The target was a bacterial methyltransferase, or possibly one domain of it. The site was a largely hydrophobic stretch of β-strands, bordered by loops carrying aromatic, polar and charged side chains.

Target sequence: MSAYQPVLDPACGGRMFWFDKSDDRVLFGDVRDESWELCDGRRFDVKPDMLMDYRDLPFPDGTFRMVVLDPPHLRNAGETSYMAQKYGCLDQETWKADLKTMFSECFRVLKEHGVLIFKWNETQIPVSQILKLTAHKPLFGNKQPNRTGTHWIVFMKEDAK

Starting design, a 63-residue minibinder: MDDDDDDEDEIKQFMVEMAVELFARSLGADEAELEARLQEIRREARDPDELMRSIIQLYIDTA

Structure prediction before any mutation:
């Protein structure tokens, strides 16, 4: 029996993606543990169960059955912008290497036949460039370019070849 | 009839078909029972984003 929950969200942010933000089956992680007031006056909390950096996950190989991953976006603005405060942001100079390492770590910690759910908005960076950052091939993806540019891309960890 | 709602329904149906394969390969789940549950979820979901979150919830419940 694993010492951890079956599902990992390593960049959970405010947990906005989850129906149940306190689901006991999910380990909510983030590199941040912070609170601030958003520009519209509301409070925003990033309160992970465990601090972690998805580029160096503190778990053994084959720990989780599922990883749900909604990484931060690139942005133009400075560090105080609403989106940067709410979601974090990718480093303009290193994002490609960072995301490549992210994919490697997420697949490493997945069990055989485990599932990676990857959410990506292609407004700034086309999803085709993101998919080049991993040798794993998606099982399927949801393409909604005419609404928000948001993709859900699903991978299953398979045997080599 | 050629409206935008048909495109979303087509996307949702594809998602269900692929989810059946995912659950079978990842969890060894019974495909017939699972497809019935997934079709129910498809009918209830308002858009593909809600459907994906519901599929994830069902995966977790089944694992």
């Amino acid at each position: 029996m694993s010492a951890y929950q079956p599902v990992l969200d390593p960049a959970c942010g405010g947990r906005m993606f989850w129906f149940d933000k306190s689901d006991d089956r999910v380990l909510f992680g983030d590199v941040r543990d912070e609170s601030w007031e958003l520009c519209d006056g509301r409070r925003f909390d990033v309160k992970p169960d465990m601090l972690m950096d998805y580029r160096d996950l503190p778990f053994p190989d084959g720990t989780f059955r599922m990883v749900v991953l909604d990484p931060p976006h690139l942005r133009n603005a400075g560090e105080t912008s609403y989106m940067a405060q709410k979601y974090g942001c990718l480093d303009q100079e290193t994002w490609k290497a960072d995301l490549k390492t992210m994919f490697s770590e997420c697949f490493r910690v997945l069990k055989e036949h485990g599932v990676l759910i990857f959410k990506w908005n292609e407004t700034q960076i086309p999803v085709s460039q993101i998919l080049k950052l991993t040798a794993h091939k998606p099982l399927f993806g949801n393409k909604q370019p005419n609404r928000t540019g948001t993709h859900w891309i699903v991978f299953m960890k398979e045997d080599a070849k | 009839m050629d409206d935008d709602d048909d495109d979303e329904d087509e996307i949702k149906q594809f998602m269900v078909e692929m989810a059946v394969e995912l659950f079978a390969r990842s969890l060894g789940a019974d495909e017939a029972e699972l497809e019935a549950r997934l079709q129910e979820i498809r009918r209830e979901a308002r858009d593909p984003d809600e459907l994906m979150r519901s599929i994830i919830q069902l995966y977790i419940d089944t694992a």

The binder met this site with its first and third helices. All structures were computed, and every effect on binding reflects a prediction model's assessment of the interface, not a measurement. A script chose the mutations, all in the binder, and each variant was built on and compared with the working design, the best up to that point.

Variant p.Ile11Tyr + p.Asp49Met + p.Glu50Leu ranked far worse. The model could not place it reliably on the target. Binder Ile11 and Glu50 had been marginal contacts, whereas Asp49 had hydrogen-bonded to target Trp152. Methionine is a poor substitute for a carboxylate in that role, which may have contributed.

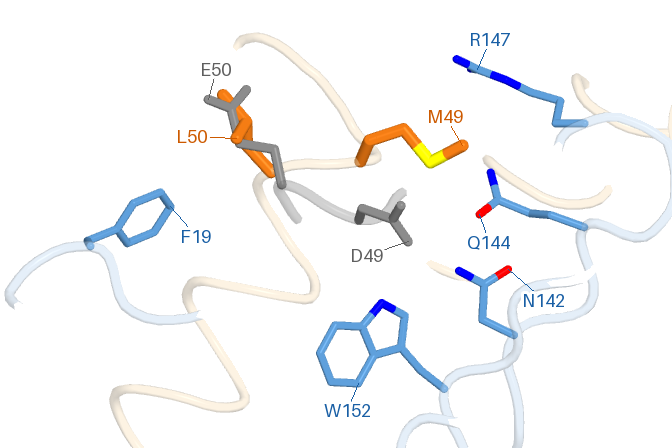
Mutations p.Asp49Met and p.Glu50Leu, laid onto the earlier pose near target Phe19 and Trp152, with old side chains gray, new ones orange and target residues blue. Each close-up shows one of several predicted models, with close polar atoms joined by dashes; only those that persist from model to model count as bonds in the text.

Variant p.Leu22Ile + p.Arg25Trp + p.Tyr59Lys + p.Asp61Phe was much less likely to bind, by the model. No dependable pose emerged. It removed the charges behind two salt bridges, binder Arg25 to target Glu158 and binder Asp61 to target Arg25. It also altered both binder residues lying against target Val115, so several causes were plausible.

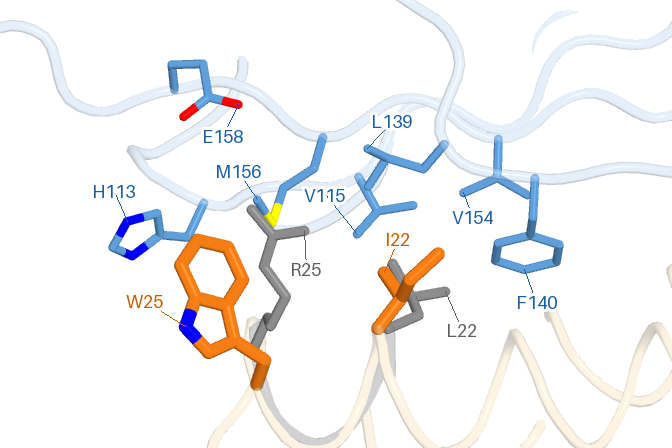
Mutations p.Leu22Ile and p.Arg25Trp, with target Val115, Leu139, Met156 and Glu158.

With p.Glu21Gly + p.Leu27Phe + p.Tyr59Phe + p.Ala63Ser, predicted binding was sharply reduced. The binder's placement became uncertain. Its Leu27 and Tyr59 had both rested against target Arg65, while the other two positions hardly reached the target. Glycine at 21 may also have weakened the first helix.

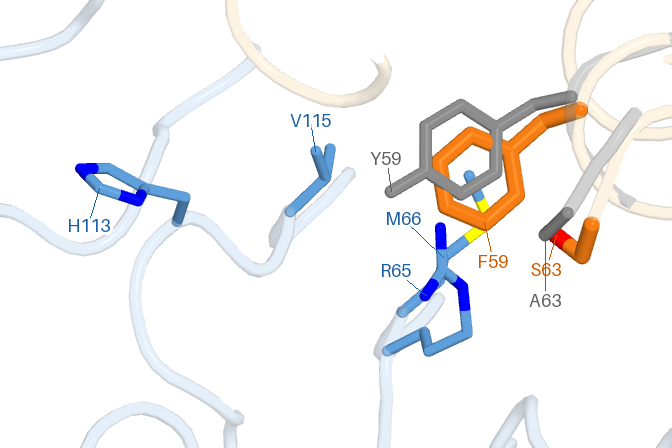
Mutations p.Tyr59Phe and p.Ala63Ser, with target Arg65, Met66 and Val115.

Variant p.Asp49Glu + p.Met52Tyr was predicted to bind far worse. It had no credible pose. Both original residues had engaged target Trp152, Asp49 through a hydrogen bond and Met52 through packing that extended to target Val154. A longer acid and a rigid ring may have fitted this spot poorly.

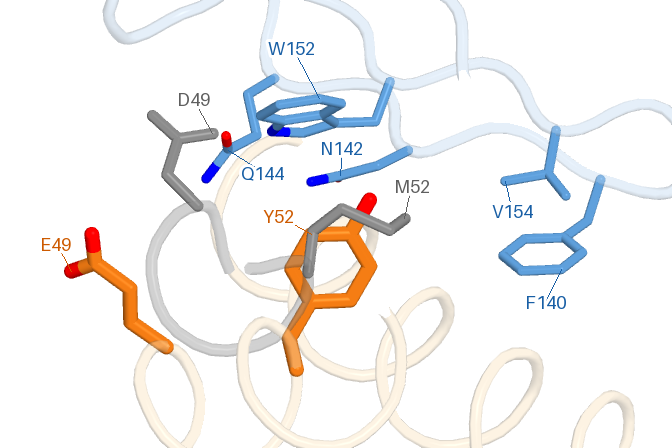
Mutations p.Met52Tyr and p.Asp49Glu, laid onto the earlier pose beside target Trp152 and Val154.

Variant p.Pro48Leu + p.Ser54Gly ranked better and became the working design. Binder Pro48 had only grazed target Asn142, but leucine packed against both Asn142 and Trp152. Position 54 stayed peripheral, so added nonpolar contact at 48 was the likelier explanation. Binder Met15 also gained contact with target Phe140 and Gly141, although binder Ser26 lost its backbone hydrogen bond to target Arg65.

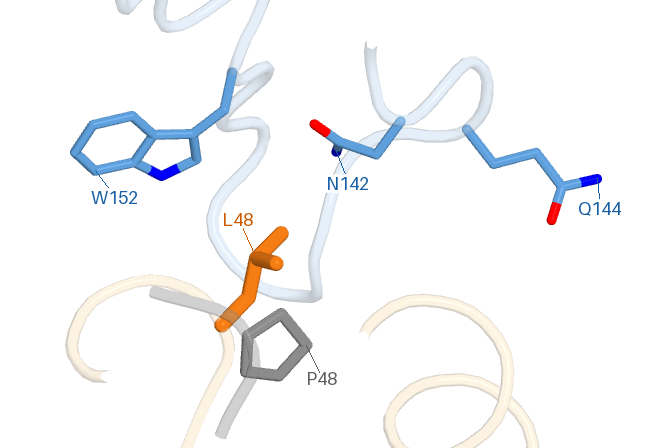
Mutation p.Pro48Leu, with target Asn142, Gln144 and Trp152.

For p.Arg25Phe + p.Leu27Phe + p.Glu50Lys + p.Arg53Ile, predicted binding was greatly reduced. Binder Phe25 lay against target His113 and Met156 but gave up the salt bridge to Glu158. Binder Ile53 still touched target Phe17 and Phe19, without arginine's hydrogen bond to the Phe17 backbone. Nonpolar packing apparently did not replace these polar links, and binder Leu22 also lost contact with target Leu139 and Val154.

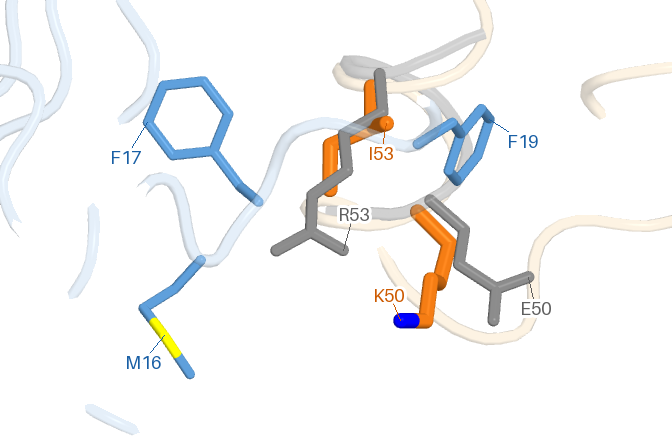
Mutations p.Arg53Ile and p.Glu50Lys, with target Met16, Phe17 and Phe19.

Variant p.Asp4Asn + p.Met15Phe + p.Leu22Ile + p.Asp61Asn was less likely to bind, by the model. Neutralizing the aspartates removed a salt bridge to target Arg147 and reduced the one to target Arg25 to a hydrogen bond. Binder Ile22 traded target Val154 for Met156, while binder Phe15 extended its packing to target Asn142 and Trp152. The lost charge pairs may have outweighed that extra contact.

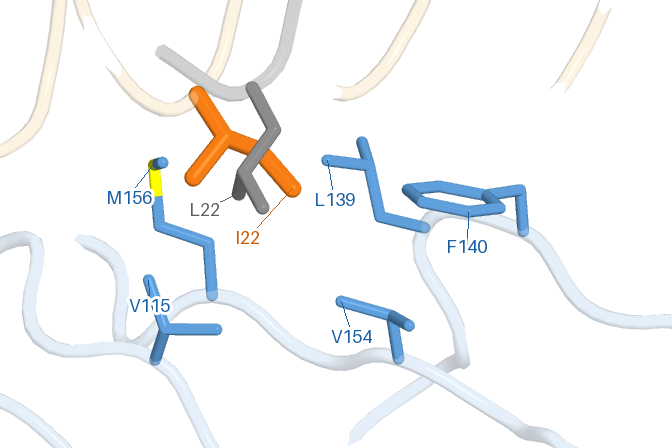
Mutation p.Leu22Ile, with target Val115, Leu139, Val154 and Met156.

Variant p.Ile11His + p.Met15Tyr ranked worse. Binder His11 lost isoleucine's faint contact with target Asn142. Tyr15, however, added packing and hydrogen bonds with target Asn142 and Trp152, so the contacts did not readily explain the result. One possibility was that burying the hydroxyl cost more than those bonds returned.

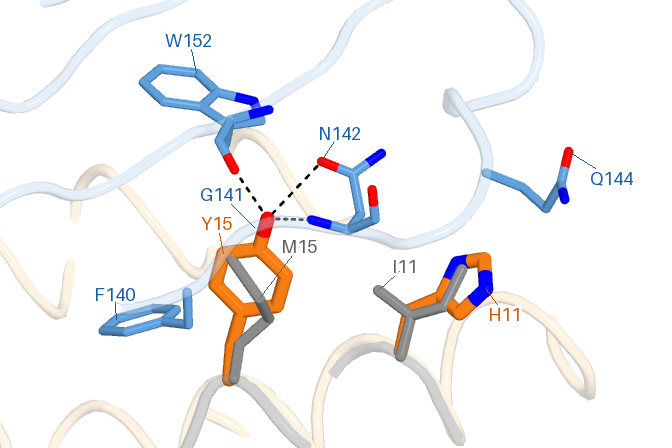
Mutations p.Met15Tyr and p.Ile11His, with target Phe140, Asn142 and Trp152.

Variant p.Met52Gln + p.Ile56Leu was predicted to bind much worse. The model found no convincing arrangement. Binder Met52 had lain against target Trp152, and Ile56 among target Phe17, Trp18, Met66 and Ile117. A polar amide and a differently branched side chain could each have disturbed this hydrophobic center.

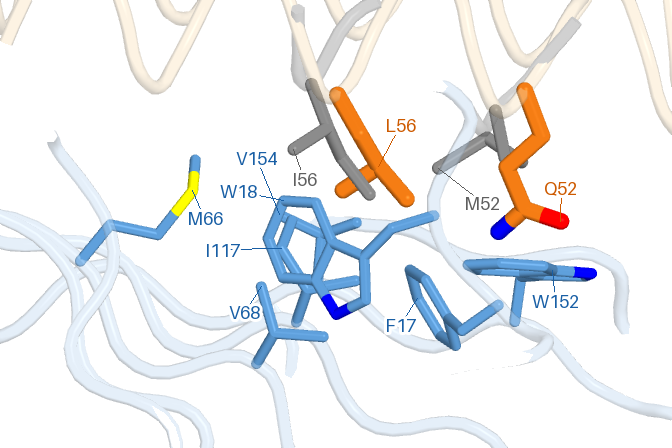
Mutations p.Ile56Leu and p.Met52Gln, laid onto the earlier pose near target Phe17, Trp18, Ile117 and Trp152.

With p.Tyr59Asp + p.Ile60Asp + p.Asp61Gly, the design ranked far worse. Its pose was unresolved. Binder Tyr59 had covered target Met66 and Val115, and Ile60 had covered target Val7 and Trp18. Carboxylates are costly to bury against such surfaces, and glycine at 61 could not keep the salt bridge to target Arg25.

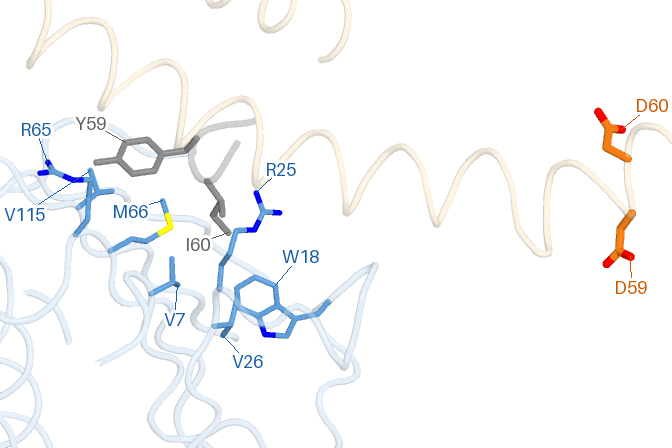
Mutations p.Tyr59Asp and p.Ile60Asp, laid onto the earlier pose beside target Val7, Trp18, Met66 and Val115.

Variant p.Met52Val + p.Arg53Trp + p.Ala63Glu was far less likely to bind, by the model. No trustworthy complex was obtained. Valine may have been too short to reach target Trp152 as methionine had, and tryptophan was unlikely to reproduce arginine's hydrogen bond to target Phe17. Binder position 63 had made little contact.

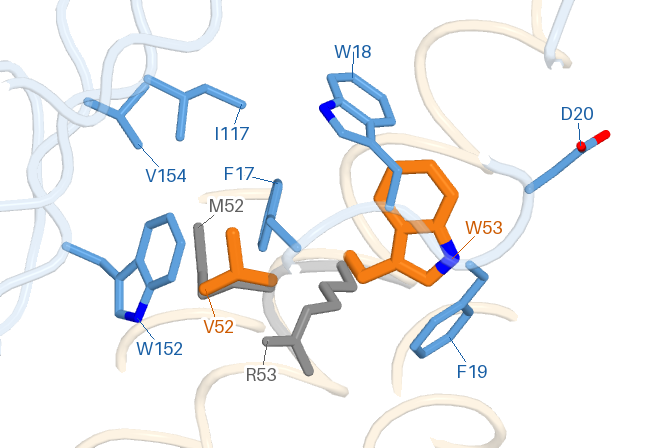
Mutations p.Arg53Trp and p.Met52Val, with target Phe17, Phe19 and Trp152.

For p.Leu48Met + p.Tyr59Phe, predicted binding was reduced. Binder Phe59 kept tyrosine's packing partners, target Arg65, Met66 and Val115. Met48 kept target Asn142 but left Trp152 for Gln144 and Pro145. This pointed to the value of touching Trp152, though the missing hydroxyl at 59 could also have mattered.

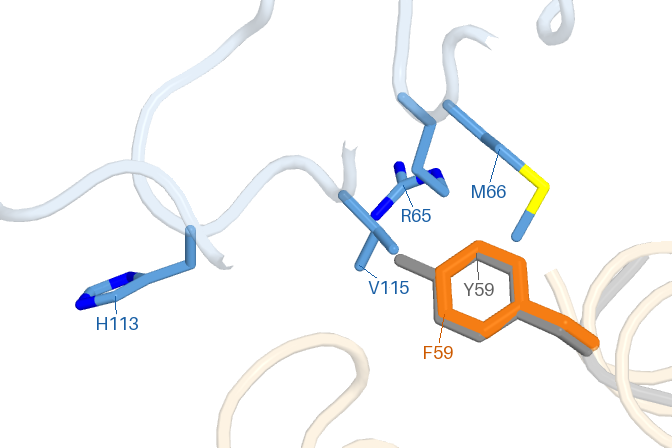
Mutation p.Tyr59Phe, with target Arg65, Met66 and Val115.

Variant p.Ile11Leu + p.Phe23Met + p.Ala63Leu was predicted to bind better and was carried forward. Binder Leu11 turned a glancing contact with target Asn142 into packing, and Leu63 reached target Pro6 and Arg65 where alanine had fallen short. Position 23 stayed off the interface. The fuller edges may have offset two lost contacts, binder Ile56 with target Trp18 and binder Tyr59 with target Arg65.

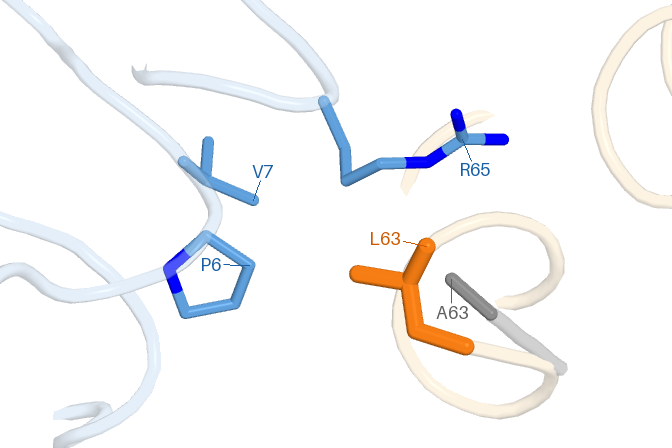
Mutation p.Ala63Leu, with target Pro6, Val7 and Arg65.

With p.Lys12Met + p.Met15Phe + p.Leu34Ala + p.Ile60Val, predicted binding was improved, and this became the working design. Binder Phe15 kept methionine's contacts with target Phe140 and Gly141 and added Asn142 and Trp152. Val60 lost target Trp18 but retained Val7 and Arg25, and positions 12 and 34 had no lasting contact. Elsewhere, binder Asp5 paired with target Arg147, binder Asp49 hydrogen-bonded to target Thr148, and binder Met52 reached target Ile117. Phe15 was a plausible contributor, but its earlier appearance in a poorer variant suggested that the accompanying mutations mattered.

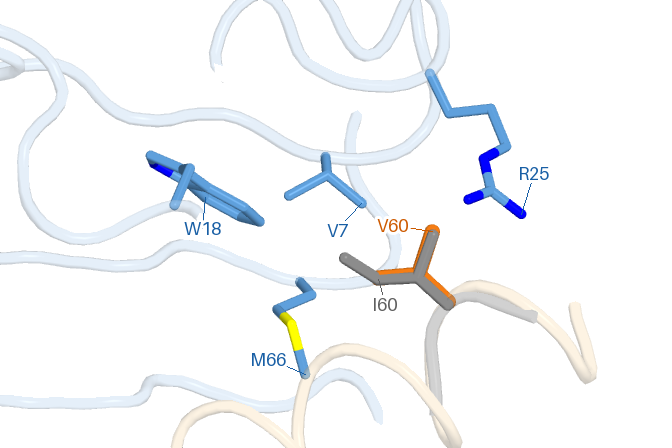
Mutation p.Ile60Val, with target Val7, Trp18 and Arg25.

Variant p.Ala19Trp + p.Leu27Glu + p.Leu48Glu + p.Tyr59Trp ranked much worse. It could not be positioned with confidence. The tryptophans may have crowded target Phe140 from position 19, and target Met66 and Val115 from 59. Glutamate at 48 also put a charge where leucine had covered target Trp152.

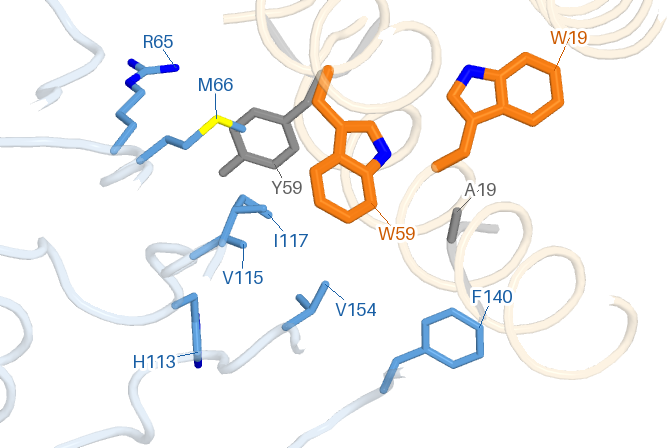
Mutations p.Tyr59Trp and p.Ala19Trp, with target Met66, Val115 and Phe140.

Variant p.Glu8Gln + p.Phe15His was less likely to bind, by the model. Binder Gln8 lost an already weak contact. His15 retained only target Phe140, and the recently gained links to target Arg147, Thr148 and Ile117 disappeared. The smaller, more polar ring seemed to fill the space less well than phenylalanine.

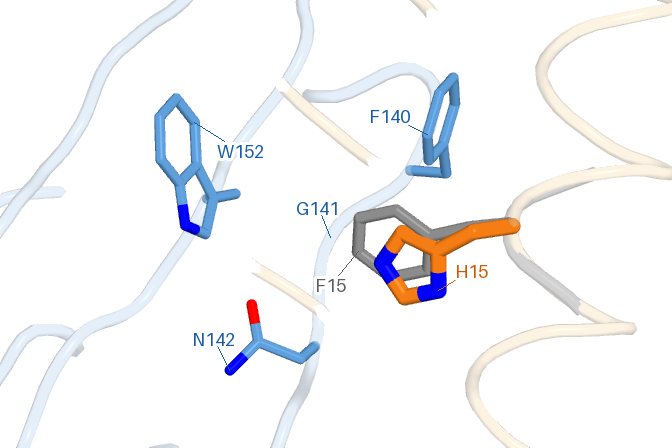
Mutation p.Phe15His, with target Phe140, Gly141, Asn142 and Trp152.

For p.Asp4Ser + p.Leu27His + p.Asp49Thr + p.Asp61Lys, predicted binding was heavily reduced. Binder Asp49 had hydrogen-bonded to target Asn146, Thr148 and Trp152, and threonine kept only the Trp152 bond. Lys61 replaced the salt bridge to target Arg25 with a like charge. These changes were likelier causes than those at binder positions 4 and 27, which had scarcely met the target.

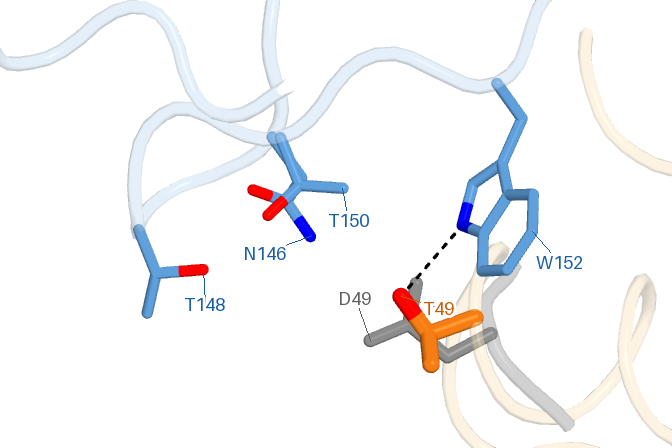
Mutation p.Asp49Thr, with target Asn146, Thr148 and Trp152.

Variant p.Arg53Trp + p.Asp61Tyr was predicted to bind far worse. Binder Trp53 packed against target Phe17, Phe19 and Trp152 but lost the hydrogen bond to the Phe17 backbone. Tyr61 exchanged the salt bridge to target Arg25 for a backbone hydrogen bond, and binder Phe15 lost touch with target Trp152. Aromatic bulk again seemed a poor trade for polar pairing.

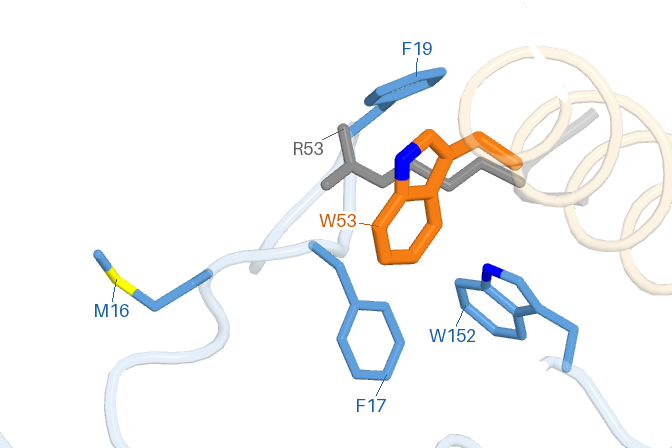
Mutation p.Arg53Trp, with target Phe17, Phe19 and Trp152.

Variant p.Ser26Leu + p.Leu48His + p.Asp49Met + p.Arg53Val ranked far worse. The model settled on no reliable pose. Binder Ser26 had hydrogen-bonded to target Arg65 and the His113 backbone, where leucine was bulkier and lacked a hydroxyl. The polar groups at 49 and 53 were removed too, so no single cause could be identified.

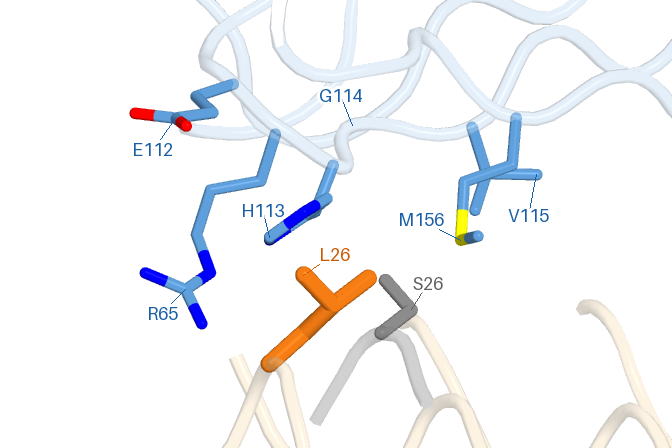
Mutation p.Ser26Leu, with target Arg65, His113 and Val115.

The best design overall carried p.Ile11Leu + p.Lys12Met + p.Met15Phe + p.Phe23Met + p.Leu34Ala + p.Pro48Leu + p.Ser54Gly + p.Ile60Val + p.Ala63Leu. It ranked far better than the starting design, and its predicted interface was confident.

Final sequence: MDDDDDDEDELMQFFVEMAVELMARSLGADEAEAEARLQEIRREARDLDELMRGIIQLYVDTL

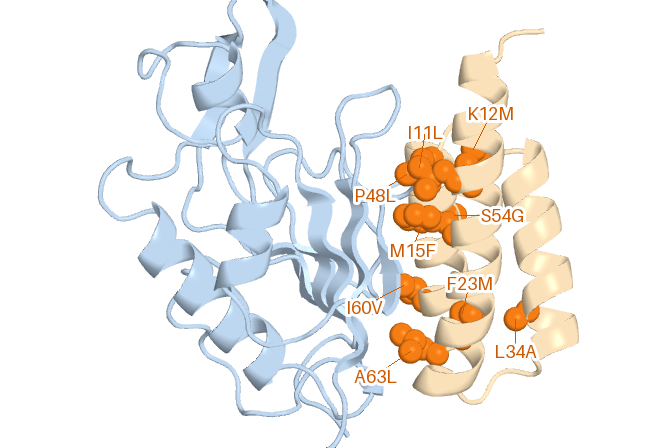
The final complex, with the target pale blue, the binder pale orange and side chains that differ from the start as orange spheres.

No mutation was tested alone, so the preferences at individual positions remained inferences. The predictions favored a hydrophobic center, with binder Phe14, Met18 and Leu22 over the target's Val115, Leu139, Phe140 and Val154, and binder Met52, Ile56 and Tyr59 over its Phe17, Trp18, Met66, Ile117 and Trp152. They also favored binder Phe15 and Leu48 against target Trp152, and aliphatic side chains at binder positions 11, 60 and 63 along the edges.

Around that center, the predictions favored specific polar partners. Binder Asp49 served target Asn146, Thr148 and Trp152, while binder Arg53 and Ser26 met the target backbone at Phe17 and His113. Binder Asp5, Arg25 and Asp61 paired with target Arg147, Glu158 and Arg25, respectively. The changes to avoid, by the model, were replacing those polar side chains with hydrophobic ones, neutralizing or reversing the paired charges, and putting polar groups or extra bulk into the positions that already packed well.